Scientist: The target is a peptidase inhibitor of family I36 from Actinomycetes, possibly a single domain of it: MTSRLRSALLAVGMSVTAALTPAGVAHADRASTAGAIGSCPSGYLCLYTGTDFAGDQFTVTSLVPNGTCVSLVDHGWGDRAHSAVNTHNSGAAMFMNDGCLGGPYQVPANSSLASFGGFTPRSVWVPRAW

The starting minibinder is: QISFEEFKKNPEKFRANLSKEDYKKLVKGLKEVLPSLDEELRKLVKKIIKIYEENYDNMSEEEKKMLAENLVWVAKVIGDEKLLRNVYNILKQ

Co-folded model of the target and the binder:
Amino acid sequence: MTSRLRSALLAVGMSVTAALTPAGVAHADRASTAGAIGSCPSGYLCLYTGTDFAGDQFTVTSLVPNGTCVSLVDHGWGDRAHSAVNTHNSGAAMFMNDGCLGGPYQVPANSSLASFGGFTPRSVWVPRAW
Amino acid sequence: QISFEEFKKNPEKFRANLSKEDYKKLVKGLKEVLPSLDEELRKLVKKIIKIYEENYDNMSEEEKKMLAENLVWVAKVIGDEKLLRNVYNILKQ
């Protein structure tokens, strides 16, 4: 029996897990220990494994002018994030599927989301850092 | 009711009940701007278009709604005024 949550996504019959090394178009970093810090570097999207910016932190920004899609699955962060801080002056977006498909769930410019209400992302679109 | 300027700020207020012809119009507009896009946006837009072309007839209504949201969002990211005006006109009808 197919789950309605996953069967309602654009992932029907489409696996996008192959060839997931978009290195050179984004800078991403993991904070494996002290992700409870509310500090997110300026010009970044920061994801946290817990709600309320708790837990491990994944930070990411675009190295190209108009933004880029970053696979959380490729970085071992698929379905792990439950809160976010966006310090870009442009909106970022989270997606239910890899490849920036199945969304957006937006993180507005210069804002934070303390909880995603059950949503967990597998990819993000990040704007240019500056 | 929603003005074009308000649409640009809050595209989530658009209606997602689109006909097959409406999807064709959205996709046509995206195809027209493809040559002007940088590589990252062009790759993404091509992927979304391919999903539409290969899968639309087999999509559930929920999947179609998510496709529409993806199409509208990527148009906002592109930011081309003519493209956004076209999207707005399709959605407000």

All structures and binding outcomes here are computed, not measured.

What happens with glutamine in place of the binder's Asn70?

Colleague: That variant is expected to be a stronger binder. Asn70, in helix 4, hydrogen-bonds to the target's backbone at Cys100, Gly102 and Gly103. Glutamine keeps the bonds to Cys100 and Gly102, drops the one to Gly103, and rests against Leu101. Its extra methylene may let the amide reach this loop more comfortably. Elsewhere, the binder's Lys47, Glu63 and Met66 lose their packing with the target's Leu101, Ala8 and Leu9, respectively. The design with Gln70 becomes the incumbent, the best so far and the basis for further mutations.

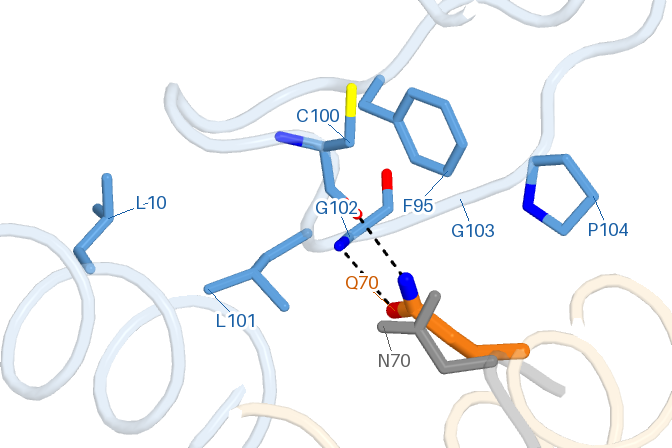
Glutamine in place of Asn70 beside the target's Cys100 to Pro104, with the old side chain gray, the new one orange and target residues blue. Dashes in these pictures mark polar contacts in a single prediction; the text counts only contacts that most of the models share.

Scientist: What about phenylalanine in place of Asp38, aspartate in place of Glu40 and arginine in place of Glu62?

Colleague: Together they are expected to make a weaker binder. The binder's loop residue 38 trades a hydrogen bond to the target's Asn66 for packing against Pro65 and Asn66. In helix 3, Asp40 still hydrogen-bonds to the target's Thr68 but no longer packs against it. In helix 4, Arg62 loses glutamate's faint contact with the target's Ser3 and Leu5. This variant can't separate those effects.

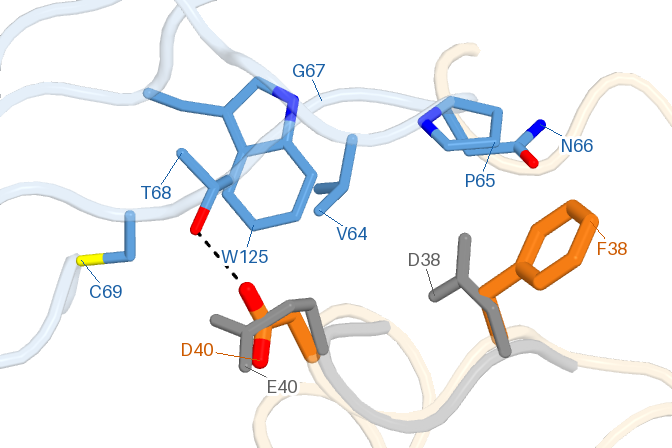
Phenylalanine in place of Asp38 and aspartate in place of Glu40, near the target's Pro65, Asn66 and Thr68.

Scientist: And valine in place of Met66, methionine in place of Glu69 and isoleucine in place of Gln70?

Colleague: A much weaker binder is expected, with no reliable placement on the target. All three sit in helix 4. In the incumbent, Met66 lies against the target's Met96, and Glu69 only grazes Gly103 and Pro104. Isoleucine cannot make Gln70's side-chain hydrogen bonds, and β-branched residues are less comfortable in helices. Either could contribute, but neither is isolated.

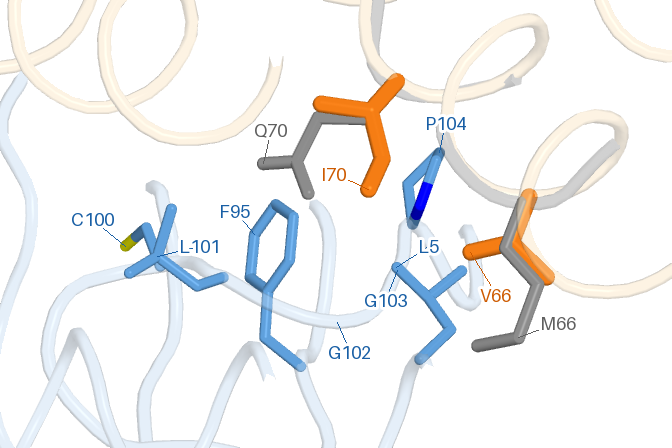
Valine in place of Met66 and isoleucine in place of Gln70, laid onto the earlier pose near the target's Cys100 to Pro104.

Scientist: How does the binder fare with glutamine in place of Lys43 and tyrosine in place of Trp73?

Colleague: It is expected to be a far weaker binder, and its position on the target becomes uncertain. Lys43, in helix 3, has no lasting contact, whereas Trp73, in helix 4, nestles among the target's Ala93, Phe95, Pro104 and Trp125. I suspect tyrosine's hydroxyl suits that hydrophobic patch poorly, though the mutation at 43 can't be excluded.

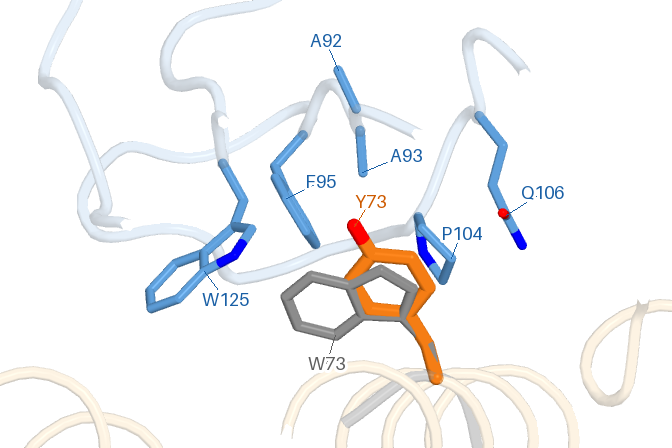
Tyrosine in place of Trp73, laid onto the earlier pose by the target's Ala93, Phe95, Pro104 and Trp125.

Scientist: Then phenylalanine in place of Glu12, glutamate in place of Lys24 and phenylalanine in place of Trp73?

Colleague: That is expected to be about as strong a binder as the incumbent, which stays. Phe73 meets the same target residues as tryptophan, suggesting that a nonpolar ring can serve here. In a binder loop, Phe12 leans on the target's Pro104 and Gln106, where glutamate only brushed Gln106. Position 24, in helix 2, makes no regular contact either way. The binder's Lys47 regains the target's Leu101, while Asp38 loses its bond to Asn66 and Leu44 its packing with Trp125, so gains and losses may cancel.

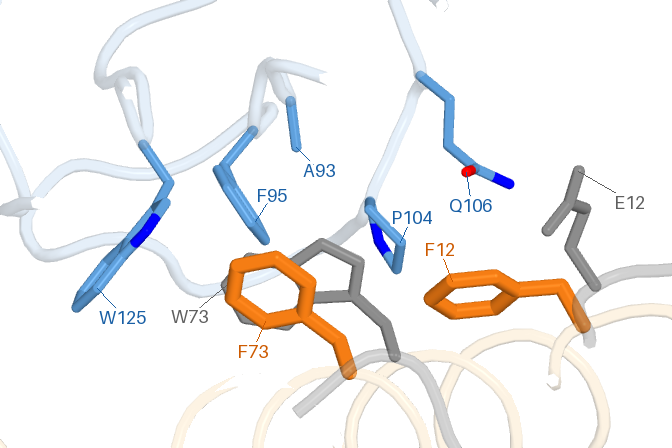
Phenylalanine in place of both Glu12 and Trp73, with the target's Phe95, Pro104, Gln106 and Trp125.

Scientist: What does aspartate in place of Glu40 do alone?

Colleague: It is expected to give a weaker binder. The hydrogen bond to the target's Thr68 survives, but the packing against it goes. Glutamate's additional methylene apparently matters even when the acid group still reaches. This mutation could also account for the decline in the earlier variant containing it.

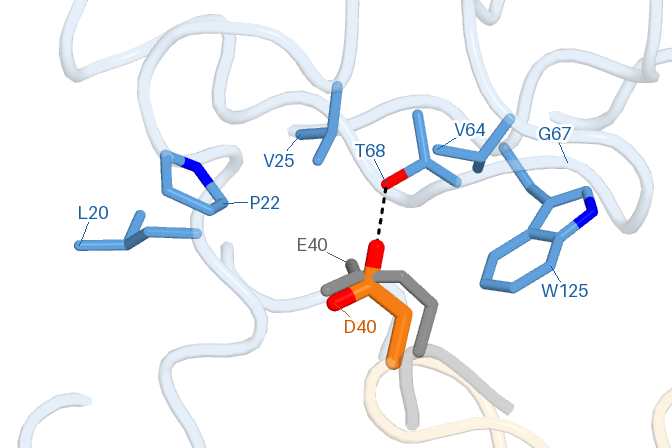
Aspartate in place of Glu40 beside the target's Thr68.

Scientist: And phenylalanine in place of Met66?

Colleague: Again, a weaker binder is expected. The binder's methionine settles against the target's Met96, but phenylalanine loses that contact and only skims Leu5 and Gly103. A rigid ring probably can't follow the surface as the flexible chain does.

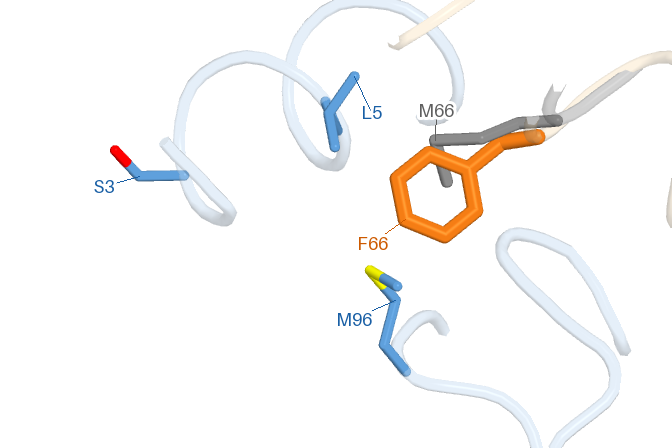
Phenylalanine in place of Met66, with the target's Ser3, Leu5 and Met96.

Scientist: What comes of proline in place of Leu41 and valine in place of Ile48?

Colleague: The pair is expected to yield a weaker binder. Both are in helix 3. Pro41 keeps leucine's contact with the target's Trp125 and adds Asn66, while residue 48 remains at the fringe of the target's Leu101. The contacts don't explain the decline. Proline might strain the helix, or valine might leave the binder less well filled.

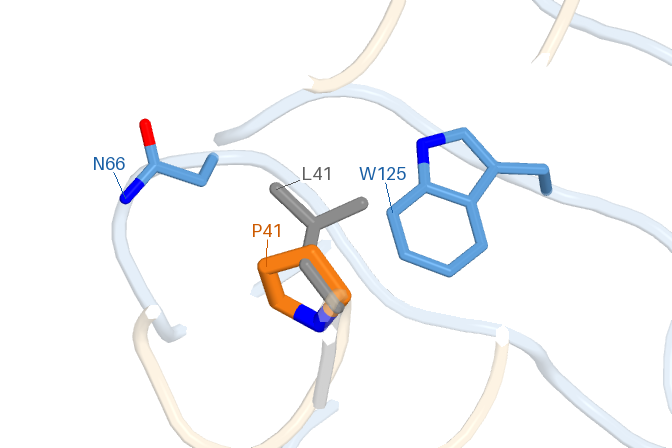
Proline in place of Leu41 near the target's Asn66 and Trp125.

Scientist: How about threonine in place of Leu44?

Colleague: That is expected to be a much weaker binder. From helix 3, Leu44 presses against the target's Cys100 and Trp125. Threonine manages only glancing contact with Cys69 and Trp125, and the binder's Gln70 also loses its packing with Leu101. A short, polar side chain likely leaves this hydrophobic spot underfilled.

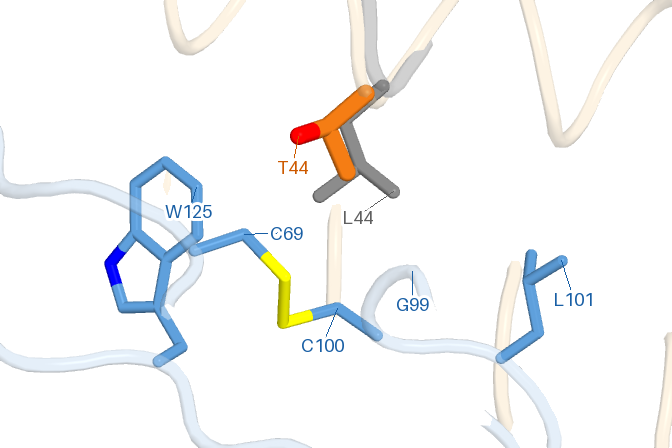
Threonine in place of Leu44 among the target's Cys69, Cys100, Leu101 and Trp125.

Scientist: And methionine in place of Lys47, leucine in place of Met66 and methionine in place of Trp73?

Colleague: A far weaker binder is expected, and no dependable bound arrangement emerges. In the incumbent, Lys47 of helix 3 hardly reaches the target's Gly99, while Met66 meets Met96 and Trp73 covers the patch around Phe95. Losing the broad aromatic face at 73 is a plausible cause, but the other mutations may share the blame.

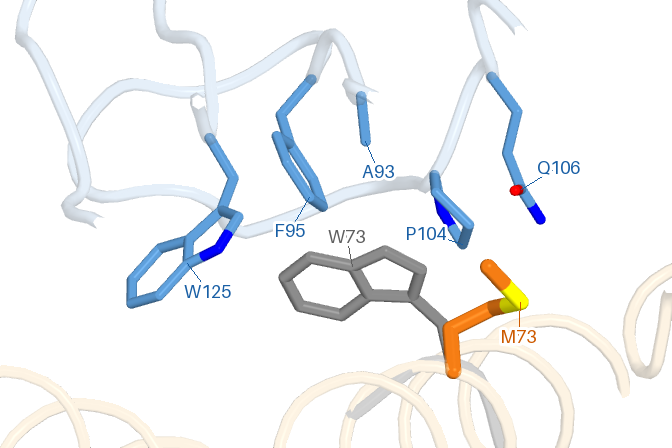
Methionine in place of Trp73, laid onto the earlier pose by the target's Ala93, Phe95, Pro104 and Trp125.

Scientist: What about glutamate in place of Met59?

Colleague: It is expected to be an equally strong binder, more or less. Neither side chain at this binder loop position engages the target consistently, which probably explains why a new charge matters so little.

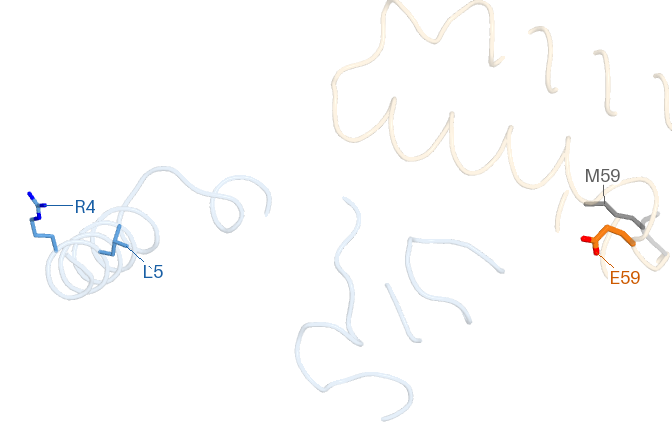
Glutamate in place of Met59, with the target's Arg4 and Leu5.

Scientist: And isoleucine in place of Val77?

Colleague: Predicted binding is essentially unchanged. Both residues reach from helix 4 to the target's Trp125. There seems to be room for the extra carbon, but it finds no new partner.

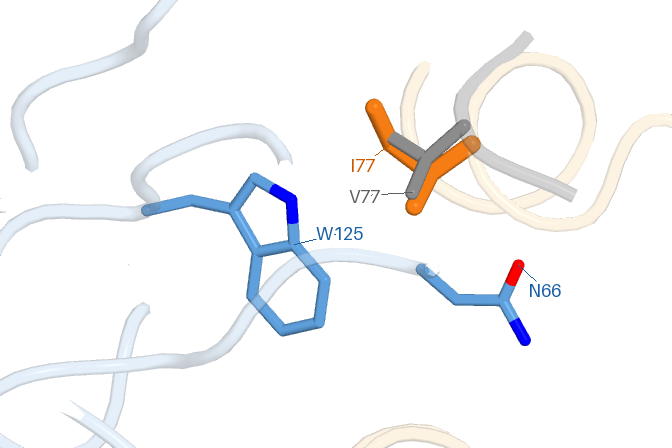
Isoleucine in place of Val77 near the target's Trp125 and Asn66.

Scientist: What does aspartate in place of Glu12 do?

Colleague: It is expected to be neither a stronger nor a weaker binder, so the incumbent still carries only the Gln70 mutation. Aspartate turns a marginal contact with the target's Gln106 into a hydrogen bond. At the edge of an interface, such a bond may gain little over bonding to water.

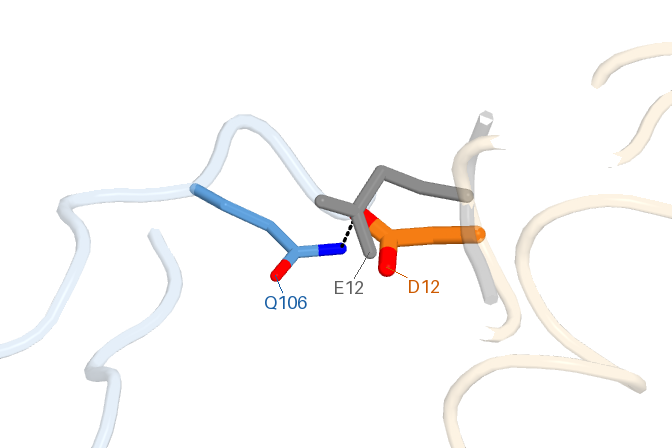
Aspartate in place of Glu12 beside the target's Gln106.

Scientist: What happens with isoleucine in place of Leu41 and arginine in place of Lys47?

Colleague: This variant is expected to be a stronger binder. Ile41 retains the target's Trp125 and also meets Asn66. Where lysine scarcely reached the target's Gly99, arginine hydrogen-bonds to its backbone and lies against both Gly99 and Leu101. Its length and guanidinium group seem well suited to an exposed loop carbonyl, although the credit can't be divided. Both mutations join Gln70 in the new incumbent.

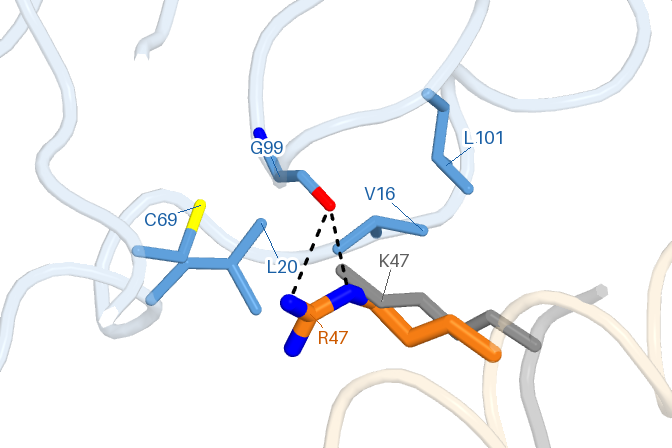
Arginine in place of Lys47 near the target's Gly99 and Leu101.

Scientist: Then phenylalanine in place of Arg47, leucine in place of Glu63 and methionine in place of Trp73?

Colleague: Expect a much weaker binder, one the prediction can't place with any certainty. Phenylalanine cannot supply arginine's hydrogen bond to the target's Gly99, and methionine again removes the ring at 73. Glu63, in helix 4, has only light contact with the target's Leu5, Ala8 and Leu9. Both variants with Met73 fare badly, but both also change position 47.

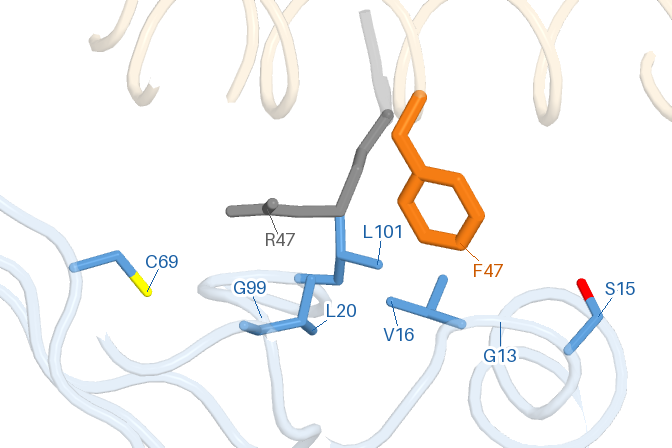
Phenylalanine in place of Arg47, laid onto the earlier pose near the target's Gly99 and Leu101.

Scientist: And proline in place of Asp38, histidine in place of Ile41 and valine in place of Ile51?

Colleague: The combination is expected to be a stronger binder. His41 keeps the packing with the target's Asn66 and Trp125 and adds a hydrogen bond to Asn66's backbone, as a ring with polar nitrogens can. Pro38 exchanges a hydrogen bond to Asn66 for packing and may stiffen the binder's loop. Val51, in helix 3, keeps the target's Leu101 and adds Leu10, while the binder's Leu44 loses Cys100. No mutation is isolated, and all three pass into the new incumbent.

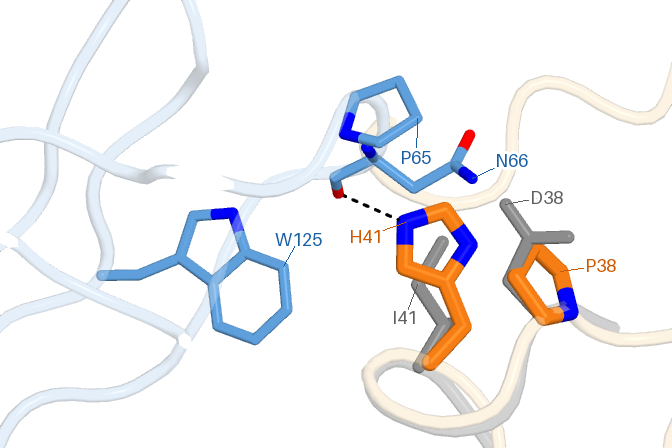
Proline in place of Asp38 and histidine in place of Ile41, with the target's Pro65, Asn66 and Trp125.

Scientist: How about leucine in place of His41, threonine in place of Gln70 and glutamine in place of Lys76?

Colleague: A weaker binder is expected. Leu41 retains the target's Trp125 but loses Asn66. Thr70 hydrogen-bonds to the backbone of the target's Gly103, giving up the bonds to Cys100 and Gly102 and the packing with Leu101, probably because it is too short. Position 76, in helix 4, has no persistent contact before or after, so the losses at 41 and 70 are the likelier causes.

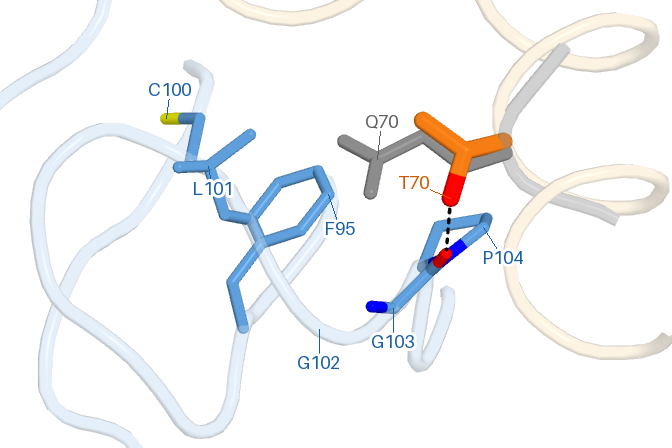
Threonine in place of Gln70 beside the target's Cys100 to Pro104.

Scientist: Which design comes out best overall?

Colleague: The one with Pro38, His41, Arg47, Val51 and Gln70. It is expected to be a far stronger binder than the start, and its interface is predicted with confidence. Its sequence is: QISFEEFKKNPEKFRANLSKEDYKKLVKGLKEVLPSLPEEHRKLVKRIIKVYEENYDNMSEEEKKMLAEQLVWVAKVIGDEKLLRNVYNILKQ

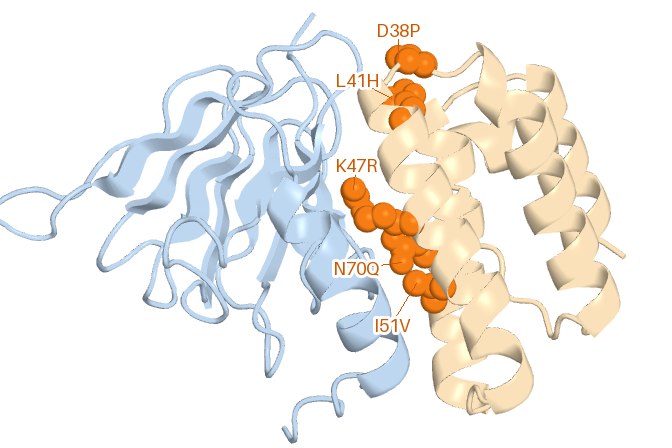
The whole final complex, with the target pale blue, the binder pale orange and side chains that differ from the start as orange spheres.

Scientist: So what does this target want from a binder?

Colleague: The predictions favor hydrophobic cover from helices 3 and 4 around the target's Trp125 and Phe95. That means leucine at binder position 44, valine or isoleucine at 77, and tryptophan at 73, where phenylalanine appears tolerable. A flexible methionine at 66 suits the target's Met96.

Around that core, they favor polar side chains long enough both to hydrogen-bond and to pack: Gln70 along the target's Cys100 to Gly102, and Glu40 at Thr68. With less certainty, since they arrive alongside other mutations, they favor Arg47 at the target's Gly99, His41 and Pro38 at Asn66, and Val51 against Leu10 and Leu101.

They argue against aspartate at 40, threonine at 44 and phenylalanine at 66. On evidence from combined mutations only, they also discourage tyrosine or methionine at 73, isoleucine or threonine at 70, and proline at 41. The substitutions at peripheral positions 12 and 59 bring no predicted gain, even when they add a hydrogen bond.